Researcher: The target is a DUF4907 domain-containing protein from Flavobacterium, possibly just one domain of it: MTTTNINTNSFWNFFQKLFLGSKQLQIVALVLFTTLFIACNKQPNTTLASIKTPTGWGYTISHNDKIIIKQSIIPVIDKNVSFRSEKDALKVGQLVIEKLNNNLSPTITKNDLNLLSIQL

The starting binder is this nanobody: QVQLQESGGGLVQPGGSLRLSCAASGFTFDDYLMSWVRQAPGEGREWVSSIFALGGPAFYAKSVKGRFTIARDNVKNTLYLLMDSLKSDDTAVYYCAKQRDFGAGPFDSWGQGTQVTVSS

In silico complex, binder last:
């Protein structure tokens, strides 16, 4: 856990007064501390959205309101055709996000399509 | 014409460091996910790291996370791989690769590669 800046004598003095109080004050301080973690959880906003294409469906992945991936065709197969359903497009897009979160290549394989039961 | 040219490889001892560079031209560099891929002798290509377009996140294979850092300079159209704590298993030709506009599909352009050799 790398905290960049816990920070001021004023902050520590405030915490000390809370922890010298009753258990109710300790619970309030813990709740305030955890809500600070939630508020500081302004993670990069990664969103998945479907798109319609002339031959079916695709998906986009956006980061901080900028599209970083736009997949309008089924990857891997030799044909340039879109996903047959919105559901299939979103399943593949979600897998890309999961791959990235787990330190895996974002590249979709044929086995991935088979495991997701993507209609080809 | 898309051109990718890697450089900065060489011979280093275990525990050493190298910085690889990839000069890119012939496309709007800022808009693309860029990746490093390596190929050890007698092996298939292995994904190493990806960095998404301007402001996007970077991702790493488990084998290099914490040791390697991918970076990009969108003014100079250059992709970097900073390699620290090198091990003999990192010996490979390192390729800079561009993925298609459509996201996490196949790579559509590669450089010629730069040799990294880690030996005592």
């Amino acid at each position: 856990m790398t905290t960049t800046n816990i920070n001021t004598n004023s902050f520590w003095n405030f915490f000390q007064k809370l922890f010298l109080g009753s258990k109710q004050l300790q619970i309030v301080a813990l709740v305030l501390f955890t809500t600070l973690f939630i508020a500081c959880n302004k993670q990069p906003n990664t969103t998945l959205a479907s798109i319609k294409t002339p031959t079916g469906w695709g998906y986009t992945i956006s980061h901080n309101d900028k599209i970083i991936i736009k997949q309008s065709i089924i990857p891997v197969i030799d044909k340039n055709v879109s996903f047959r359903s919105e559901k299939d497009a979103l399943k593949v897009g979600q897998l890309v996000i999961e791959k990235l979160n787990n330190n895996l290549s974002p590249t979709i394989t044929k086995n991935d399509l088979n495991l997701l039961s993507i209609q080809l | 014409q898309v051109q990718l040219q890697e450089s900065g490889g060489g011979l280093v001892q275990p525990g050493g460091s190298l910085r690889l560079s990839c000069a890119a031209s012939g496309f709007t560099f800022d808009d693309y996910l860029m990746s490093w891929v390596r190929q050890a002798p007698g092996e298939g290509r292995e994904w190493v790291s990806s960095i998404f377009a301007l402001g996007g996140p970077a991702f790493y294979a488990k084998s290099v996370k914490g040791r390697f850092t991918i970076a990009r300079d969108n003014v100079k159209n250059t992709l970097y791989l900073l390699m620290d704590s090198l091990k003999s298993d990192d010996t490979a030709v390192y390729y800079c690769a561009k993925q298609r506009d459509f996201g996490a599909g196949p790579f559509d352009s590669w450089g010629q590669g730069t040799q990294v050799t880690v030996s005592s």

How does it sit?

Modeller: Every structure and outcome here is a computed prediction, not an experimental measurement. Numbering runs sequentially along each chain, not by an antibody scheme.

In the binder's CDR2 loop, Phe52 lies against target Ile68, Ile69 and Leu100, Pro57 against target His63, and Phe59 against target Leu100. Framework Trp47 covers the target loop from Asn103 to Pro106, and framework Lys65 hydrogen-bonds to that Asn103. In CDR3, Ala104 rests on target Pro106 and shares a backbone hydrogen bond with target Ile108.

Researcher: What does F59L+G105R do?

Modeller: It ranks lower than the start. Binder Phe59 covered target Leu100, while Gly105 grazed target Gln71, Pro75 and Thr107. Arginine may crowd that space, but the design has no reliable placement to show it.

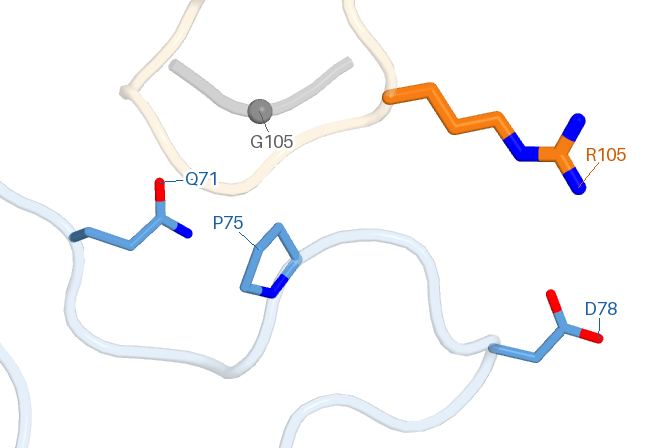
G105R, overlaid on the earlier pose near target Gln71, Pro75 and Asp78, with the old side chain gray, the new one orange and target residues blue. Only one of the repeated predictions is pictured each time, with dashes for its possible hydrogen bonds; the text follows the consensus of the predictions, so the two can differ.

Researcher: And S50F+G103W+A104H?

Modeller: This comes out behind the start. Binder Ser50 and Ala104 lay by target Pro106, and Gly103 skimmed the target strand from Ile69 to Gln71. Rings may be too bulky for these spots, though their positions are uncertain.

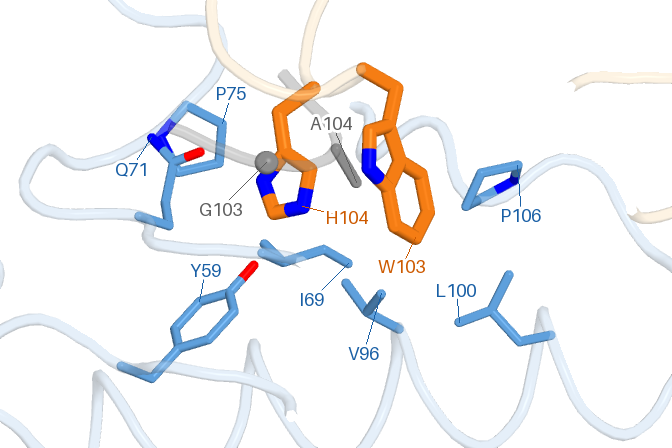
A104H and G103W among target Tyr59, Ile69, Gln71, Val96 and Pro106.

Researcher: How about D30E+F102V?

Modeller: The ranking hardly moves, so the start remains the running best. Binder position 30 has no lasting contact either way, and valine, like Phe102, only brushes target Lys70 and Gln71. Binder Asp101 picks up target Ile73 without evident benefit.

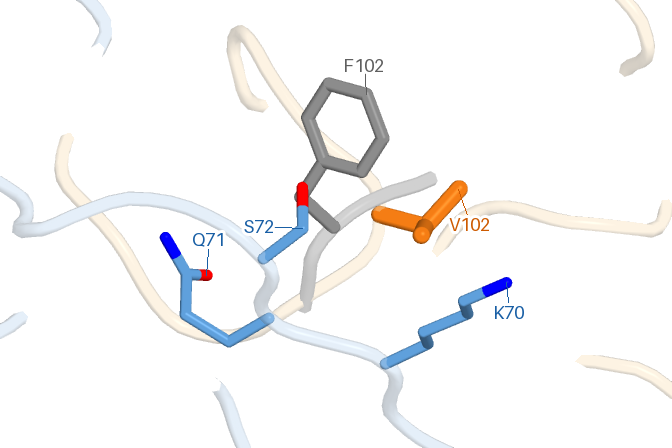
F102V beside target Lys70, Gln71 and Ser72.

Researcher: What happens with F102S+A104Y+G105H?

Modeller: Those swaps are expected to hurt. Binder Phe102 and Gly105 had only glancing contacts, whereas Ala104 was bonded to the target's backbone. Tyrosine might not fit there, but no dependable pose supports that guess.

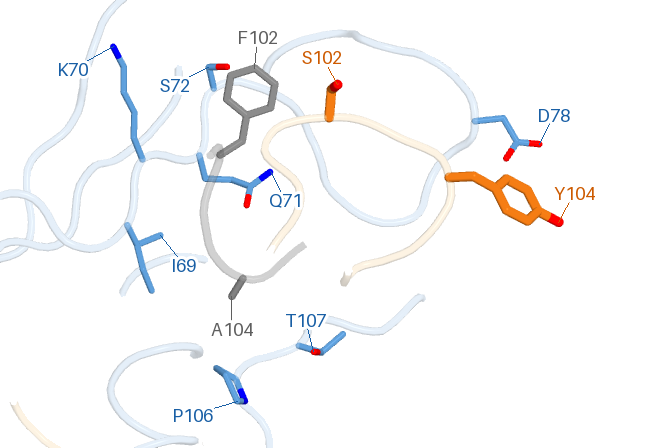
A104Y and F102S, overlaid on the earlier pose near target Lys70, Gln71 and Pro106.

Researcher: And G103S+F107K?

Modeller: The pair ranks below the start. Binder Gly103 lightly met the target strand around Lys70, and Phe107 grazed target Thr107. Such faint contacts explain little, and the new ones cannot be assigned.

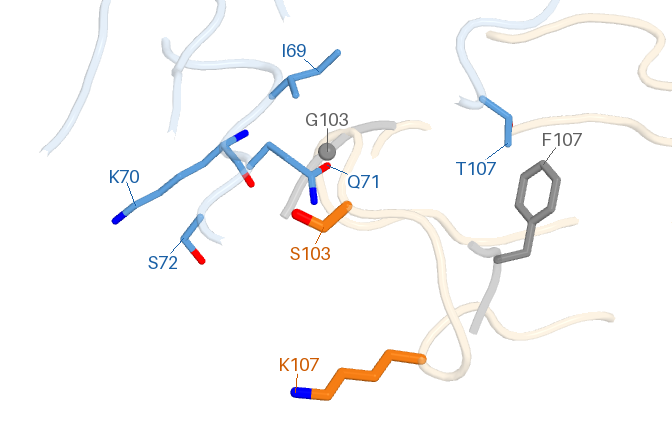
G103S and F107K, overlaid on the earlier pose near target Ile69, Lys70 and Thr107.

Researcher: What about L33H+L54Y+F102W?

Modeller: It comes out far ahead and becomes the running best. Neither binder leucine had a steady contact. Now His33 hydrogen-bonds to the backbone of target Ile68, and Tyr54's backbone bonds to target Lys66. Where Phe102 merely brushed the strand, Trp102 lies against target Ile67 and Lys70 and pairs with the latter's backbone.

A strand's edge offers backbone hydrogen bonds, while isoleucine and lysine's carbon stem suit a broad ring. That plausibly outweighs binder Phe52 leaving target Leu100 and Ala104 leaving target Pro106, though no single swap can take the credit.

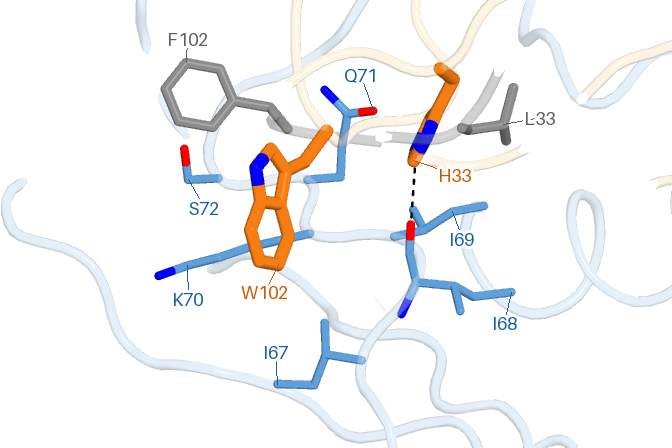
F102W and L33H along target Ile67 to Ser72.

Researcher: On that design, what does F59I+R100Q+F107Y do?

Modeller: It finishes about level and is not kept. Binder Ile59 retains target Leu100 and adds Pro106, which binder Trp47 loses. Gln100 gives up arginine's faint contacts around target Pro75, and Tyr107 only grazes target Thr107, where phenylalanine sat snugly. These small shifts may cancel.

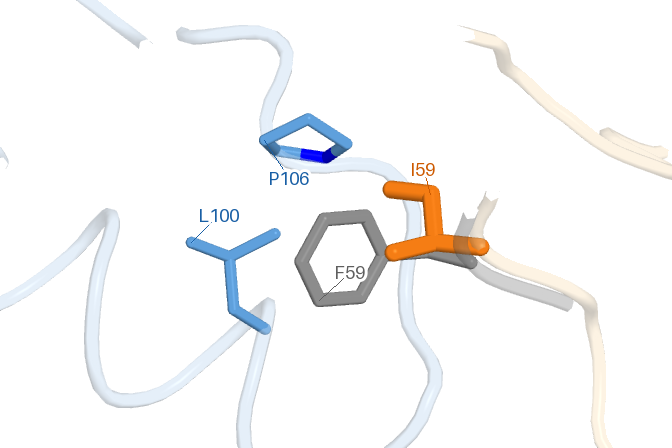
F59I beside target Leu100 and Pro106.

Researcher: How does Y54S+P57L+A104P fare?

Modeller: It ranks far lower, with no trustworthy pose. Binder Tyr54 bonded to target Lys66, and Pro57 rested on target His63 and Ile68. Ala104 touched target Val96 and made backbone bonds to target Gln71 and Ile108. Proline has no backbone NH to donate, which could disrupt that arrangement.

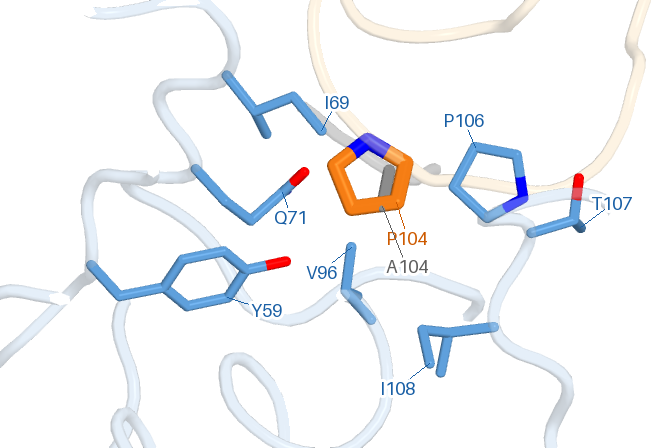
A104P among target Gln71, Val96, Pro106 and Ile108.

Researcher: And F59M+Q99N?

Modeller: The prediction puts it far behind. Binder Phe59 covered target Leu100, and Gln99 hydrogen-bonded to the backbone of target Pro106. Asparagine, a carbon shorter, may not reach, but the new geometry is uncertain and methionine could share the blame.

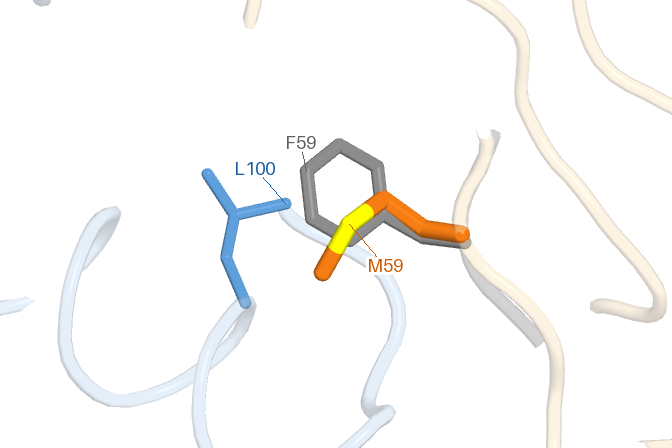
F59M beside target Leu100.

Researcher: What of Q99T+G103Y+A104Y?

Modeller: This is expected to hurt badly. Binder Gln99, Gly103 and Ala104 bonded to the target's backbone at Pro106, Lys70 and Ile108, respectively. Tyrosines may prevent so close an approach, although the design cannot be placed reliably.

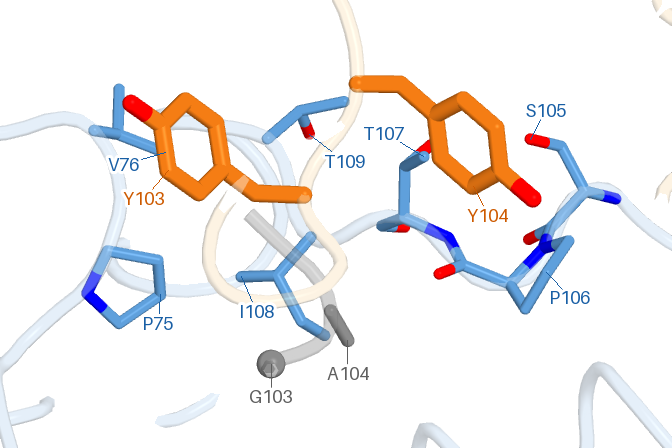
A104Y and G103Y, overlaid on the earlier pose near target Pro75, Pro106 and Ile108.

Researcher: What happens with S50A+R100S?

Modeller: It ranks far higher, and both swaps join the running best. Binder Ala50 settles against target Pro106, which serine only grazed; a methyl group suits that nonpolar ring. Ser100 drops arginine's glancing contacts with target Ile73, Ile74, Pro75 and Ile77.

Removing a long, charged side chain from that greasy patch may let CDR3 seat better. Binder Gln99 now also meets target Thr107, and Asp101 hydrogen-bonds to target Gln71, although His33 loses its bond to target Ile68. Either swap could drive the gain.

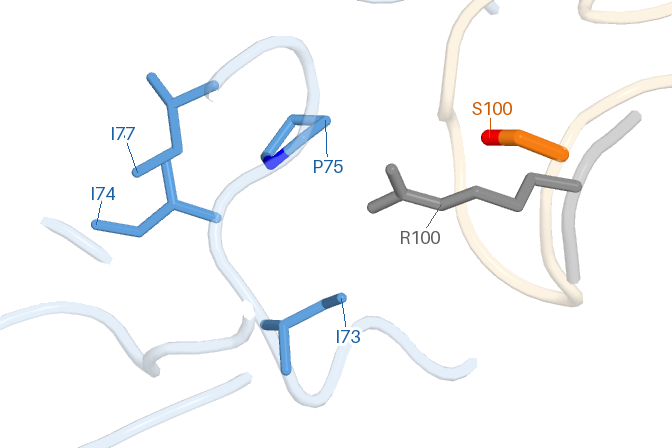
R100S near target Ile73, Ile74, Pro75 and Ile77.

Researcher: From there, how about G55E+W102Y+A104I?

Modeller: That falls far behind. Binder positions 54 and 55 lose their backbone bonds to target Lys66. Trp102 lay across target Ile67, Ile68 and Lys70 and bonded to that strand's backbone, whereas tyrosine scarcely reaches it. Ile104 keeps its backbone bonds and trades target Val96 for Ile69, Pro106 and Thr107, apparently too little to compensate.

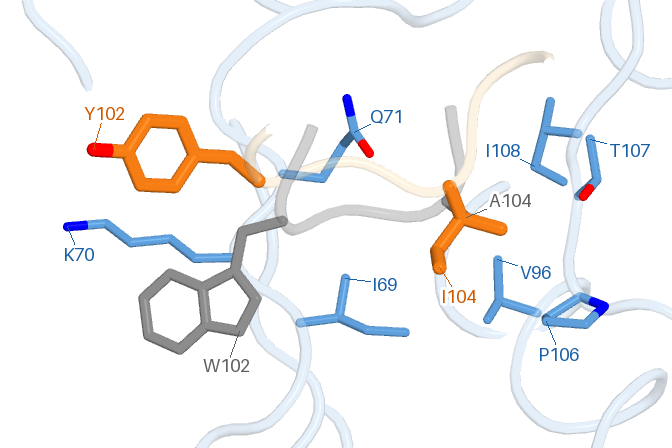
A104I and W102Y among target Ile69, Lys70, Val96 and Pro106.

Researcher: And H33L+A50S?

Modeller: Restoring these starting residues ranks far lower. Binder position 33 shifts from brushing target Ile68 and Ile69 to brushing Pro106, and Ser50 loosens from that proline. Binder Phe52 and Gln99 lose their hold on it too, though Ala104 gains a contact there. This suggests that His33, Ala50 or both help position their neighbours.

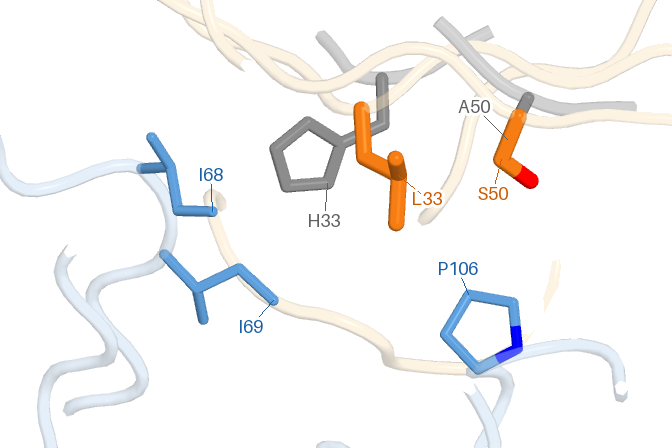
H33L and A50S near target Ile68, Ile69 and Pro106.

Researcher: What does P57G+D101G+G105H give?

Modeller: A large drop in the ranking. The glycines remove binder Pro57's contact with target Ile68 and Asp101's bond to target Gln71, and may make the loops floppier. His105 reaches further than glycine, bonding to target Gln71 and touching Ile73 and Pro75. Meanwhile, binder Gln99 and Trp102 lose their bonds to target Pro106 and Ile68, respectively.

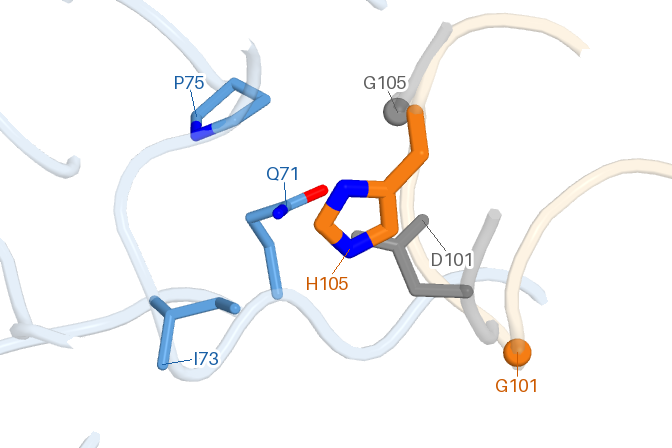
G105H and D101G beside target Gln71, Ile73 and Pro75.

Researcher: How does Q99A+W102Y+A104P compare?

Modeller: It comes out far behind the running best. Binder Ala99 loses glutamine's contacts with target Pro106 and Thr107. Tyr102 keeps only the backbone pairing with target Lys70, which binder Gly103 loses. Pro104 nestles among target Ile69, Val96 and Pro106, but bonds to Thr107 instead of Gln71 and Ile108. Its added nonpolar contact seems a poor exchange for those losses.

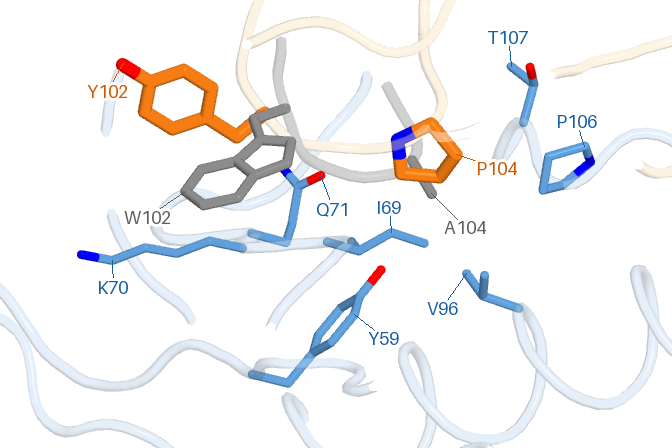
A104P and W102Y among target Ile69, Lys70, Val96 and Thr107.

Researcher: What about P57L+F107L?

Modeller: Together they are expected to hurt greatly. Binder Leu57 keeps target Ile68 and adds His63, but Leu107 loses phenylalanine's contact with target Thr107. Binder Gln99 also releases target Pro106 and Thr107, and Tyr54 touches target Lys66 without its backbone bond. Phe107's ring may support Gln99, though this pair cannot establish that.

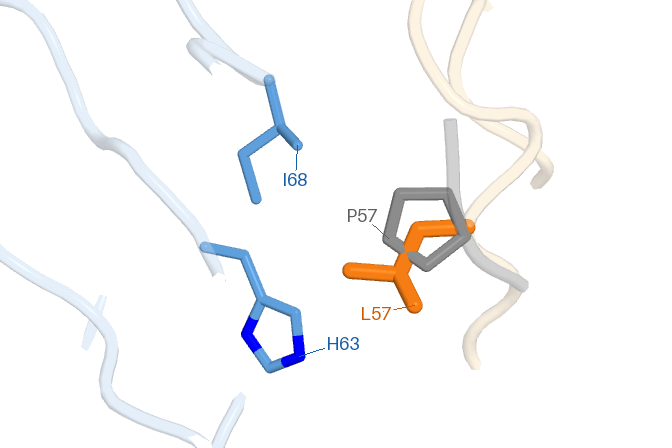
P57L beside target His63 and Ile68.

Researcher: And Q99N+D101L?

Modeller: It ranks much lower and finds no convincing placement. Binder Gln99 bonded to target Pro106, and Asp101 to target Gln71. A shorter amide and a nonpolar leucine could forfeit those hydrogen bonds.

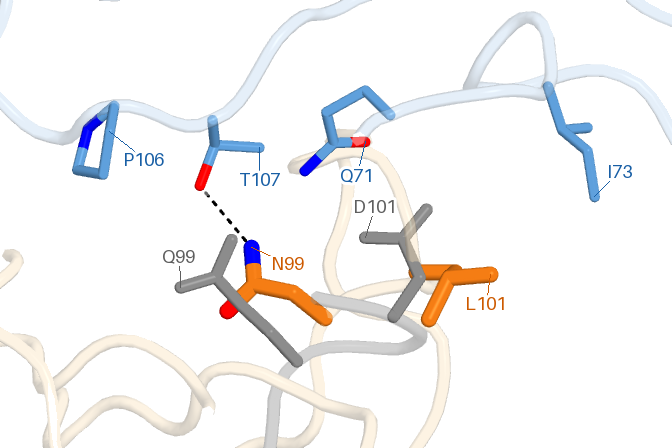
Q99N and D101L near target Gln71, Ile73, Pro106 and Thr107.

Researcher: Where does F52R+G56Y+D101N land?

Modeller: Far behind, with its pose unresolved. Binder Phe52 lay against target Ile68, Ile69 and Pro106, a nonpolar patch that probably suits arginine poorly. Replacing binder Gly56 beside target Lys66, or removing Asp101's charge beside target Gln71, may contribute too.

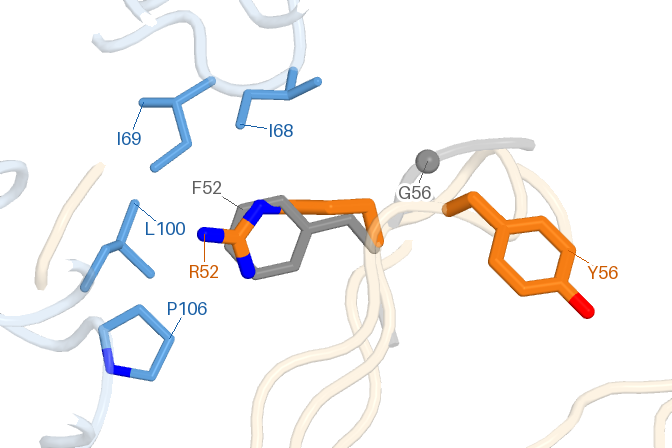
F52R and G56Y, overlaid on the earlier pose near target Ile68, Ile69, Leu100 and Pro106.

Researcher: What does G103H+A104T do?

Modeller: The design ranks far lower. Binder His103 replaces glycine's backbone pairing with side-chain bonds to the backbone of target Ile68 and Lys70. Thr104 keeps alanine's contacts and adds others, including bonds to target Tyr59 and Gln71. Yet binder Phe52 and Gln99 lose target Pro106, and Tyr60 loses its backbone bond to target Asn103. The larger residues may win local contacts by displacing the rest of the interface.

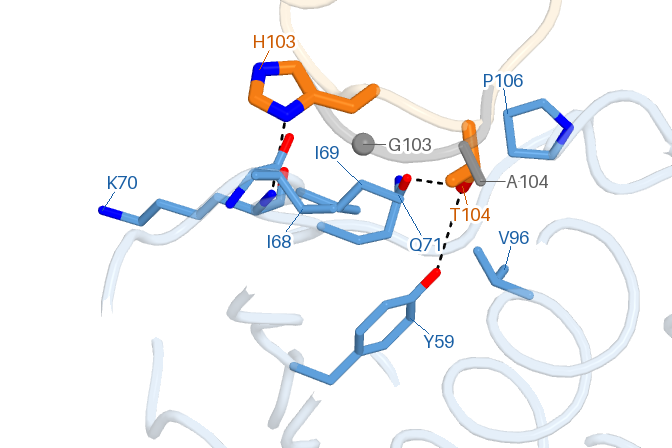
A104T and G103H among target Tyr59, Ile68, Lys70, Gln71 and Pro106.

Researcher: Which design is best overall?

Modeller: The one carrying L33H+S50A+L54Y+R100S+F102W, which ranks far above the start and has a confidently predicted interface: QVQLQESGGGLVQPGGSLRLSCAASGFTFDDYHMSWVRQAPGEGREWVSAIFAYGGPAFYAKSVKGRFTIARDNVKNTLYLLMDSLKSDDTAVYYCAKQSDWGAGPFDSWGQGTQVTVSS

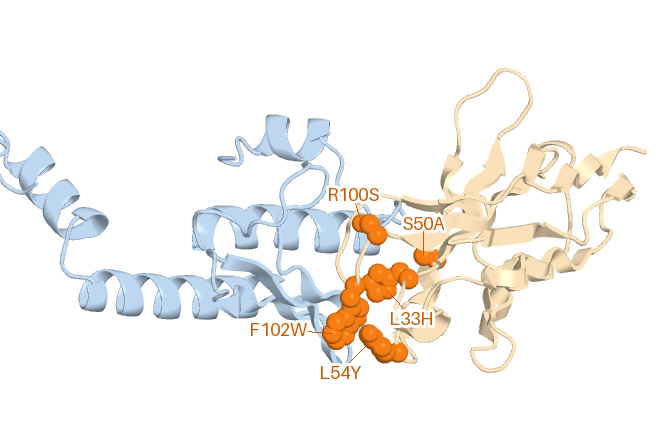
The whole final complex, with the target pale blue, the binder pale orange and side chains that differ from the start as orange spheres.

Researcher: So what does this target want from a binder?

Modeller: The predictions favor holding the target's Lys66 to Gln71 strand together with its Asn103 to Ile108 loop. Along the strand, that means a broad tryptophan at binder position 102, a hydrogen-bonding aspartate at 101, proline at 57, and backbone bonds from 54, 55 and 102 to 104.

Against the loop, they favor the binder's aromatic Trp47 and Phe107, small Ala50 and Ala104, and the full reach of Gln99. Binder Phe52 bridges strand and loop, while a hydrophobic residue at 59 covers target Leu100. Binder His33 and a short Ser100 belong to the favored combination despite little direct contact.

They disfavor enlarging binder positions 103 to 105, shortening Gln99, replacing Pro57 or Asp101, and trading Trp102 for tyrosine, even when new contacts appear. Because every design changes several residues at once, these preferences for individual positions remain inferences.